# Designing a minibinder for a glutaredoxin domain-containing protein

The target is a bacterial glutaredoxin domain-containing protein: MNRPLLSPEKISPSLLESMAAYHRQTIEEVAAAIAAHRIVVVGMAQNPFVKKARHALEKAGADFRYLEYGSYLSMWKPRLAIKMWSGWPTFPQVFVDGVLIGGYAETVAAVADGRIPLRQE

The starting minibinder is: SDEFRRFLEAFRELQSNPFLSEEEFERLIERVLRIGREFARKHGKDPRLQKANRLLDAGDYDKAFVLFLELLFKYSGPPLKFEDFLAELS

Co-folded model of the target and the binder:
Amino acid sequence: MNRPLLSPEKISPSLLESMAAYHRQTIEEVAAAIAAHRIVVVGMAQNPFVKKARHALEKAGADFRYLEYGSYLSMWKPRLAIKMWSGWPTFPQVFVDGVLIGGYAETVAAVADGRIPLRQE
Amino acid sequence: SDEFRRFLEAFRELQSNPFLSEEEFERLIERVLRIGREFARKHGKDPRLQKANRLLDAGDYDKAFVLFLELLFKYSGPPLKFEDFLAELS
């Protein structure tokens, strides 16, 4: 079952270009990090589940790239763009080998199940 | 409570407009923090209020905001965990 998305033919052509440009550089940064690193955590300052997810990965011995987009008082638009792009409605957003696995709970489960690549010597 | 509701309304207005100018954004932030300070004056002996005011004076608005929100939640909030509430505001 696919996530419902408004199809492009139901969107005014004059909007499609501006929608594609909406914080595009932020999305390109995230996509580049996912391509360059086995584990990427996308988050924000002061979020307790972002802190917990990073800690869980650190304790498991995983290397990860952390990307931080603002706080509760800043960068809401880039964070909205990230949520619209990925479809995951909260932070953190954790990617393993290019695949979004979810947030904190899913990260803990992945660590427990041996699905997280660990740091190698 | 009315303070918690007013705070959430101001915060949601801030989040809902993708075209806010920098000046409009700053004014909304100040309104949100002022509501927090008004609530804080009502409960003025809580030592965390003095900490929140010191953070504001130092310009650490992010930490001050979270501490004011935690205090509003303590005195007026719904029966939820604060961290789950914070996750929904992200």
């Amino acid at each position: 079952m696919n996530r419902p998305l408004l199809s492009p033919e139901k969107i005014s052509p004059s909007l499609l270009e501006s929608m594609a440009a909406y914080h595009r550089q932020t999305i390109e940064e995230v996509a580049a990090a996912i391509a360059a690193h086995r584990i990427v955590v996308v988050g924000m300052a002061q979020n307790p589940f972002v802190k917990k997810a990073r800690h869980a990965l650190e304790k498991a011995g995983a290397d990860f790239r952390y990307l931080e987009y603002g706080s509760y008082l800043s960068m809401w638009k880039p964070r909205l763009a990230i949520k619209m792009w990925s479809g995951w409605p909260t932070f953190p957003q954790v990617f393993v080998d290019g695949v979004l696995i979810g947030g904190y709970a899913e990260t803990v489960a992945a660590v427990a199940d041996g699905r997280i690549p660990l740091r190698q010597e | 409570s009315d303070e918690f509701r007013r705070f959430l309304e101001a915060f949601r207005e801030l989040q809902s407009n993708p075209f806010l100018s920098e000046e409009e954004f700053e004014r909304l932030i100040e309104r949100v923090l002022r509501i927090g300070r008004e609530f804080a004056r009502k409960h003025g002996k809580d030592p965390r209020l003095q900490k929140a005011n010191r953070l504001l004076d130092a310009g650490d608005y992010d930490k001050a905001f979270v501490l004011f929100l935690e205090l509003l939640f303590k005195y007026s909030g719904p029966p939820l965990k604060f961290e789950d509430f914070l996750a929904e505001l992200s």

All structures and binding effects here are inferred by computation, not observed in experiments.

## Helices 4 and 5

Problem: Do K63H and D84Y together make the starting design a better or a worse binder?

Solution: Neither; predicted binding stays comparable. Binder Lys63 in helix 4 only grazes target Gln46, and binder Asp84 in helix 5 only grazes target Phe49. Each new ring packs against that same partner, while nearby contacts are both gained and lost. The added packing brings no net benefit, so the starting design remains the parent, the sequence that receives the next mutation.

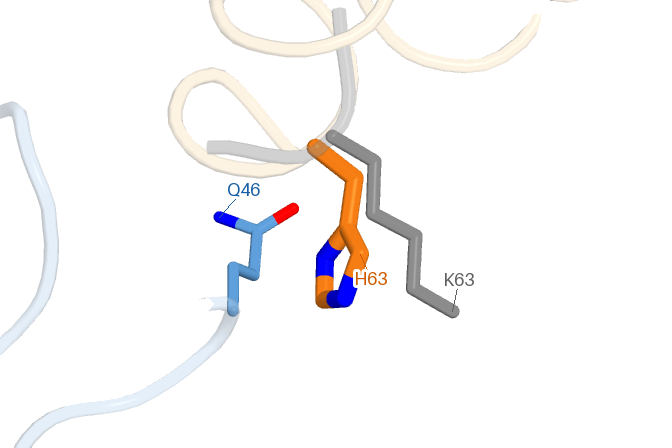
K63H beside target Gln46, with the old side chain in gray, the new one in orange and the target in blue. Each close-up shows one of several predicted models, with close polar atoms joined by dashes; the discussion ignores those that don't recur across predictions.

Problem: What happens to binding when the binder carries L86W?

Solution: Predicted binding deteriorates. Binder Leu86 in helix 5 rests against target Pro48 and Tyr72, and its backbone hydrogen-bonds to the tyrosine. The tryptophan design has no reliable bound structure. A likely reason is that the indole, though hydrophobic, needs more room than this site offers.

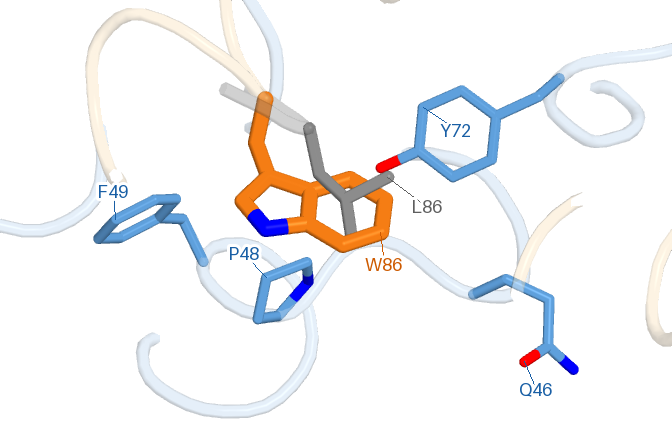
L86W with target Gln46, Pro48, Phe49 and Tyr72.

Problem: Would you keep the E83L design or drop it?

Solution: Either way; predicted binding hardly shifts, so the parent stays. Binder Glu83 in helix 5 lies against target Pro48 and Phe49 and forms a salt bridge with target Lys52. Leucine keeps the packing but loses the charge pair, and several contacts further along the binder lapse. The salt bridge therefore seems dispensable.

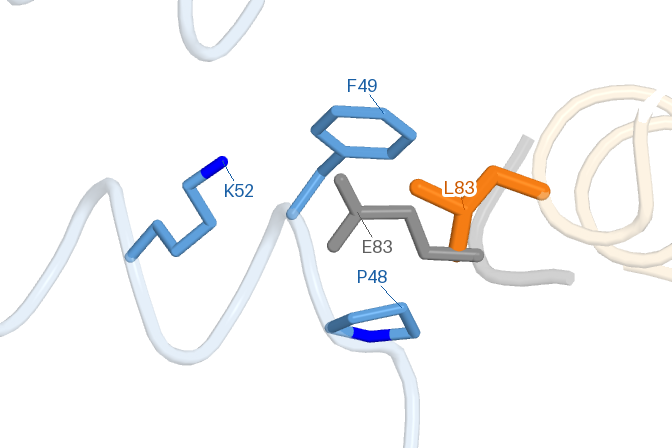
E83L with target Pro48, Phe49 and Lys52.

Problem: If D62Y goes into the binder, is the complex more or less stable?

Solution: Less stable, by prediction. Binder Asp62 in helix 4 touches target Ser71 and hydrogen-bonds to it. With tyrosine there, the binder cannot be placed with confidence. A short, polar side chain probably suits this target loop better than a large ring.

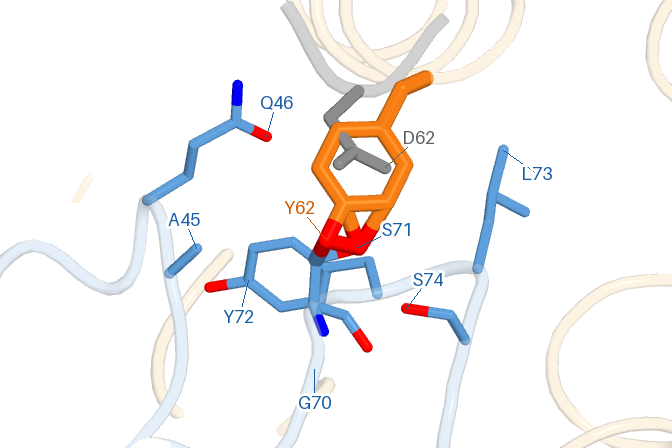
D62Y with target Ala45, Gln46 and Gly70 through Ser74.

## Around target Trp76, Lys77 and Lys83

Problem: Can you assess whether L14I makes a better or a worse binder?

Solution: Neither; the design is predicted to match the parent and is not carried forward. Binder Leu14 in helix 1 leans on target Trp76, as does isoleucine. A few contacts appear elsewhere, including hydrogen bonds to target Thr90, without changing the outcome. Either hydrophobic isomer apparently serves against the indole.

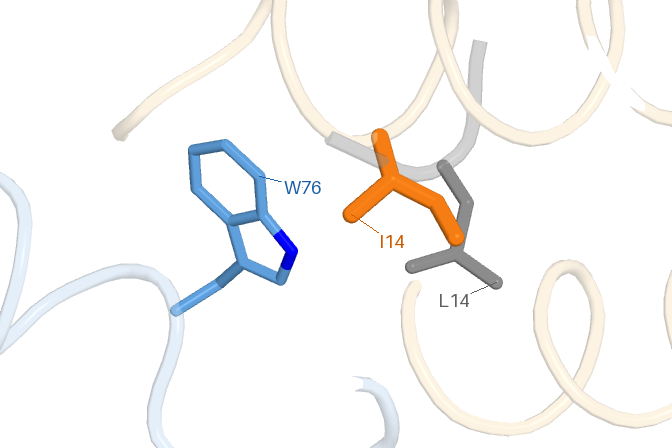
L14I beside target Trp76.

Problem: How does binding respond when the binder carries Q15S?

Solution: It is expected to stay level, and the parent is unchanged. Binder Gln15 in helix 1 contacts target Trp76, and the shorter serine still reaches it. Glutamine's length and amide group seem to add little.

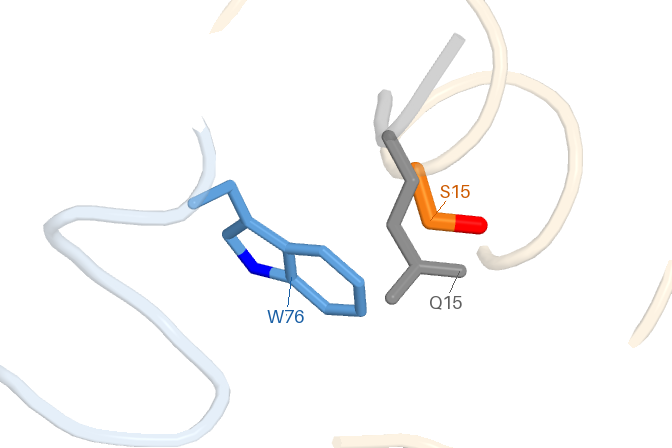
Q15S beside target Trp76.

Problem: Would you keep or drop a design with S90W?

Solution: Drop it; predicted binding suffers. Ser90, the binder's last residue, nestles against target Met44 while its backbone hydrogen-bonds to target Arg79 and Lys83. The tryptophan design yields no trustworthy complex, perhaps because its bulk keeps the chain end from settling there.

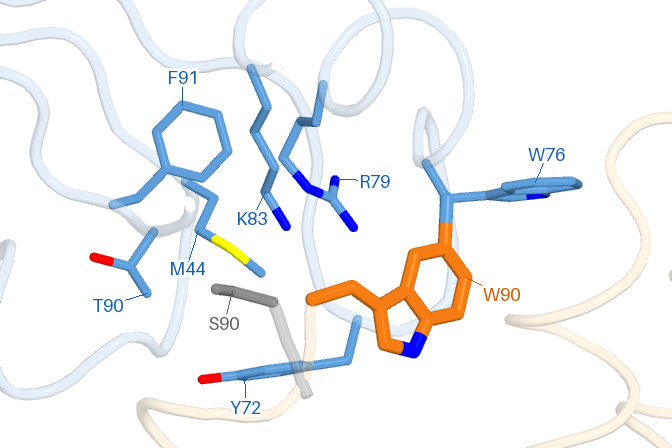
S90W amid target residues including Met44, Arg79 and Lys83.

Problem: With P18K in the binder, is the complex more or less stable?

Solution: About equally stable in the model, so the parent stands. Binder Pro18, in the loop after helix 1, hydrogen-bonds to target Lys77 through its backbone. Lysine makes the same bond, which probably explains why so different a side chain is tolerated.

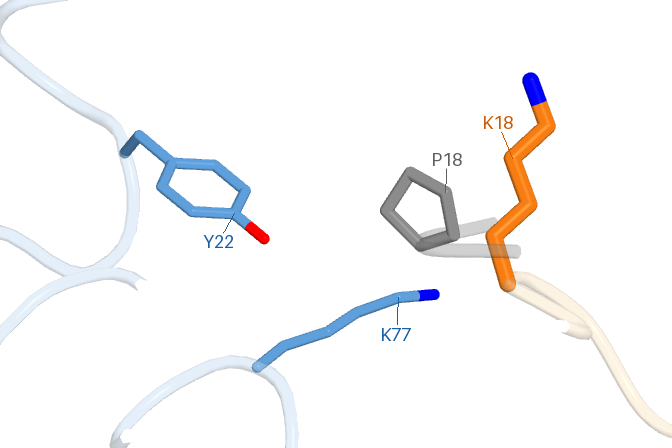
P18K with target Tyr22 and Lys77.

Problem: Does S90M turn the parent into a better or a worse binder?

Solution: A worse binder, by prediction. No dependable bound arrangement emerges, so the fate of serine's contacts with target Met44, Arg79 and Lys83 is unknown. Flexible methionine fares poorly, as rigid tryptophan does, which suggests that the binder's end needs something small or polar.

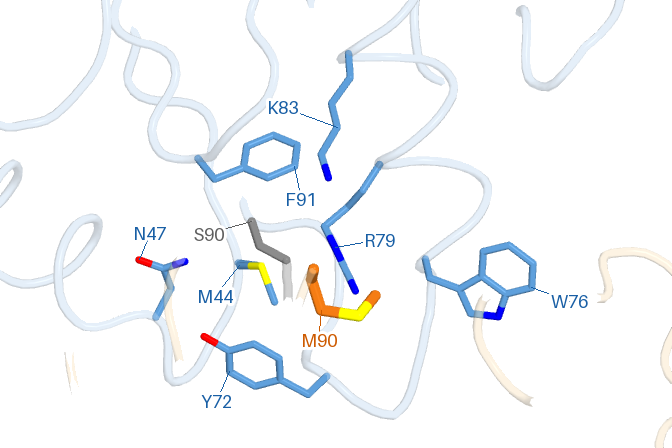
S90M amid target residues including Met44, Asn47, Tyr72 and Lys83.

## Helix 5 and the binder's framework

Problem: What happens to binding of the target with L71A in the binder?

Solution: Predicted binding improves, and this design becomes the parent. Neither leucine nor alanine at binder position 71, in helix 4, makes lasting contact with the target. Elsewhere, binder Phe11 gains packing against target Tyr72 and Leu73. The smaller residue may let the helices settle differently, but the contacts do not establish a cause.

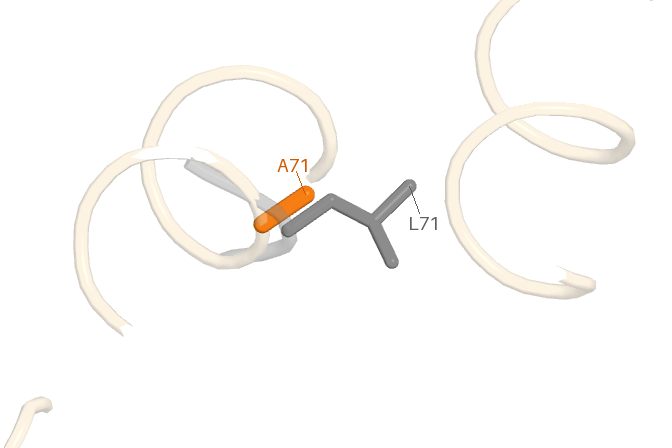
L71A, with no target residue near enough to draw.

Problem: Is the L89P design one to keep or to drop?

Solution: Drop it; predicted binding suffers severely. Binder Leu89, near the end of helix 5, presses against target Tyr72, and the proline design has no credible bound structure. Proline lacks both leucine's reach and the backbone NH that a helix uses, so it probably disturbs the packing and the helix together.

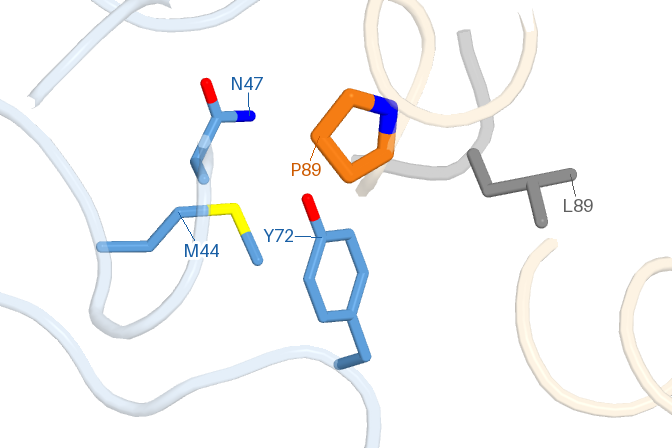
L89P with target Met44, Asn47 and Tyr72.

Problem: Does A87Q leave the complex more or less stable?

Solution: More stable, as computed, and this design is the new parent. Binder Ala87 in helix 5 touches target Phe49 and bonds through its backbone to target Thr90. Glutamine packs against both and hydrogen-bonds to target Asn47 and the backbone of target Phe91. Its amide reaches polar partners that a methyl group cannot, which plausibly outweighs the lost backbone bond from binder Leu86 to target Tyr72.

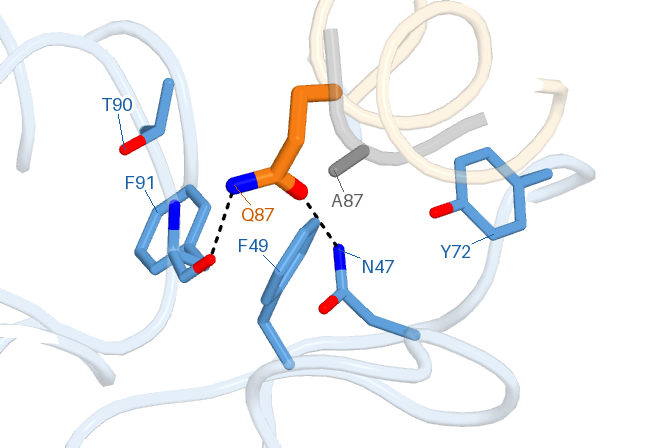
A87Q with target Asn47, Phe49, Tyr72, Thr90 and Phe91.

## Around target Tyr72 and Leu73

Problem: Would you judge the F25A design a better or a worse binder?

Solution: A better binder, by prediction, and it takes over as parent. Before the mutation, binder Phe25 in helix 2 only brushes target Leu73. Alanine sits against target Trp76, as binder Leu14 now does, and new hydrogen bonds link binder Leu20 to target Lys77 and binder Asp62 to the backbone of target Leu73. Some other contacts lapse. Removing the ring may let the binder seat itself more snugly.

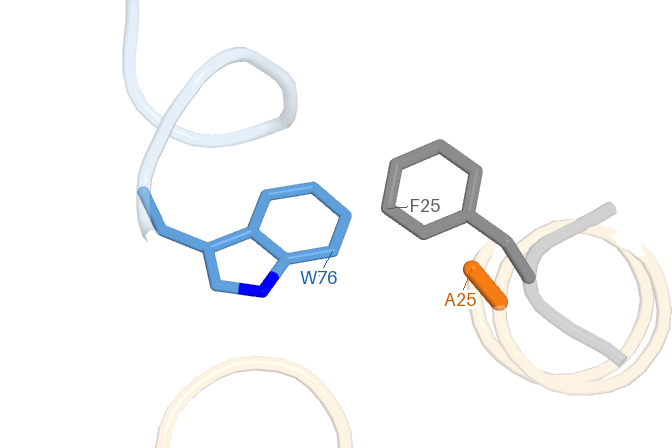
F25A beside target Trp76, with the old binder laid onto the new pose.

Problem: What does D62L do to binding?

Solution: Modelled binding deteriorates, so the parent stays. Leucine preserves binder Asp62's packing against target Ser71 and Leu73 and also reaches target Gln46, but its side chain cannot hydrogen-bond to the Leu73 backbone. Contacts around target Trp76 also rearrange. Together with D62Y, this suggests that a compact hydrogen-bond acceptor matters more here than extra surface.

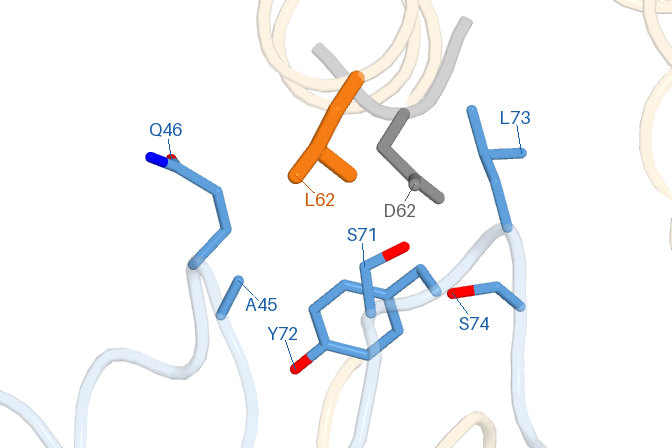
D62L with target Ala45, Gln46 and Ser71 through Ser74.

Problem: Would you keep or drop a design combining D2E and F19D?

Solution: Drop it; binding is expected to suffer. Binder position 2, in helix 1, has no persistent target contact with either residue. Binder Phe19, in a loop, skims target Lys77, yet aspartate forms no salt bridge there, and neighbouring binder Leu20 loses its backbone bond to that lysine. A disturbed loop is plausible, but the two mutations are not tested separately.

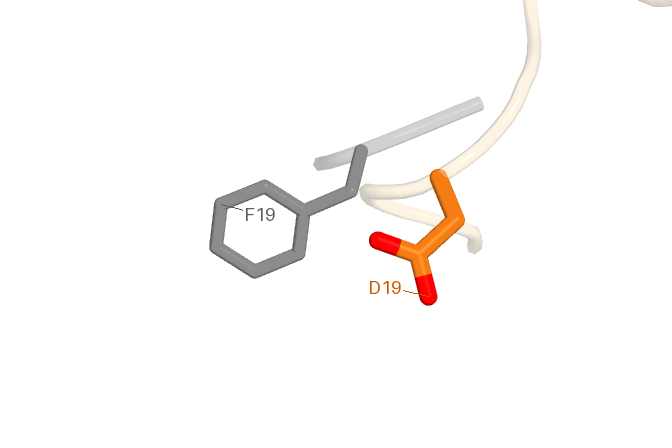
F19D, with the old binder laid onto the new pose and no target residue near enough to draw.

Problem: If K63H and S90Y both go in, is the complex more or less stable?

Solution: Far less stable in the prediction, so neither is kept. Binder His63 again packs against target Gln46. In this parent, binder Ser90 hydrogen-bonds to target Asn47 and Tyr72, and through its backbone to target Lys83. Tyrosine loses all these bonds and merely rests on Lys83. The results for S90W and S90M make S90Y the likelier cause, though this design does not isolate it.

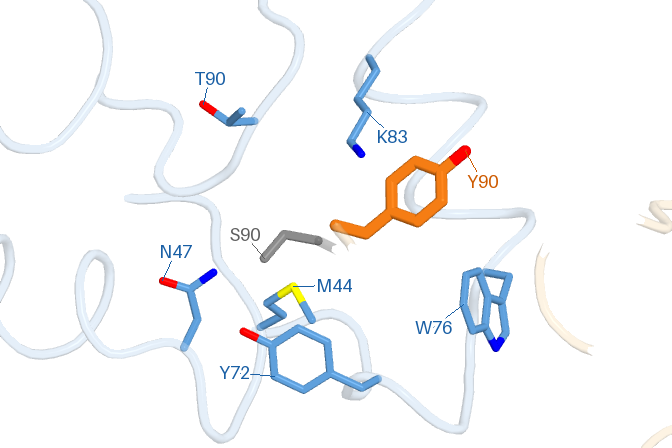
S90Y amid target residues including Asn47, Tyr72 and Lys83.

Problem: Do F7M and F11Y together give a better or a worse binder?

Solution: A better binder, by prediction, and both mutations are kept. In helix 1, binder position 7 has no stable target contact before or after, while binder Tyr11 lies against target Tyr72 and Leu73 just as phenylalanine does. Binder Leu14 loses a backbone bond to target Trp76. These contacts do not explain the gain, and neither mutation can be credited alone.

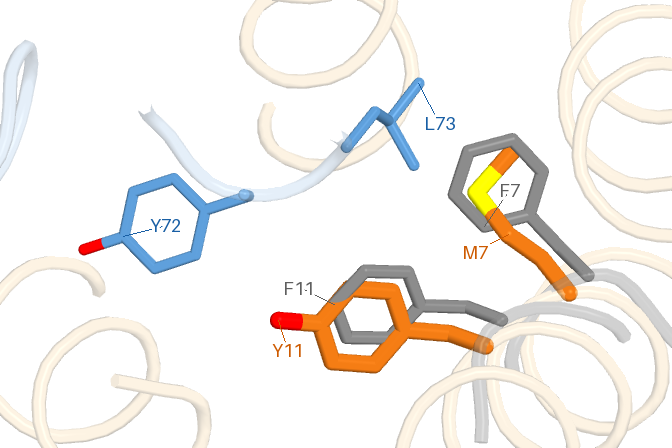
F11Y and F7M with target Tyr72 and Leu73.

## What the target wants from a binder

The best design carries F7M, F11Y, F25A, L71A and A87Q, and is predicted to bind far better than the start. Its sequence is: SDEFRRMLEAYRELQSNPFLSEEEAERLIERVLRIGREFARKHGKDPRLQKANRLLDAGDYDKAFVLFLEALFKYSGPPLKFEDFLQELS

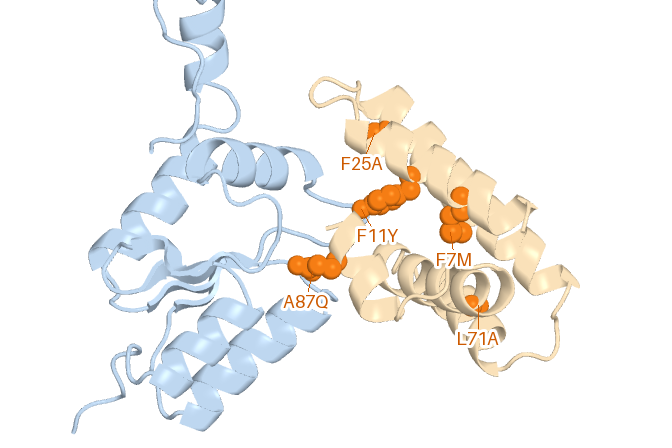
The whole final complex, with the target in pale blue, the binder in pale orange and the side chains that differ from the start as orange spheres.

The predictions favor hydrophobic cover for target Tyr72 and Leu73, supplied by binder Tyr11, Leu33, Phe65, Val66, Leu86 and Leu89. Beside this patch, binder Leu14, Ala25 and Ile29 meet target Trp76. Small can be better: alanine is preferred to phenylalanine at binder position 25, and to leucine at position 71, away from the interface.

They also favor well-placed polar side chains. Binder Asp62 hydrogen-bonds to the target loop from Tyr72 to Ser74, binder Gln87 reaches target Asn47, Thr90 and Phe91, and binder Ser90 ties the chain end to target Asn47, Tyr72 and Lys83. Binder positions 14, 15, 18 and 83 tolerate the substitutions tried, each of which preserves that residue's packing or backbone bond.

The models argue against bulky residues at binder position 90, tyrosine or leucine at 62, tryptophan at 86, D2E paired with F19D, and especially proline at 89.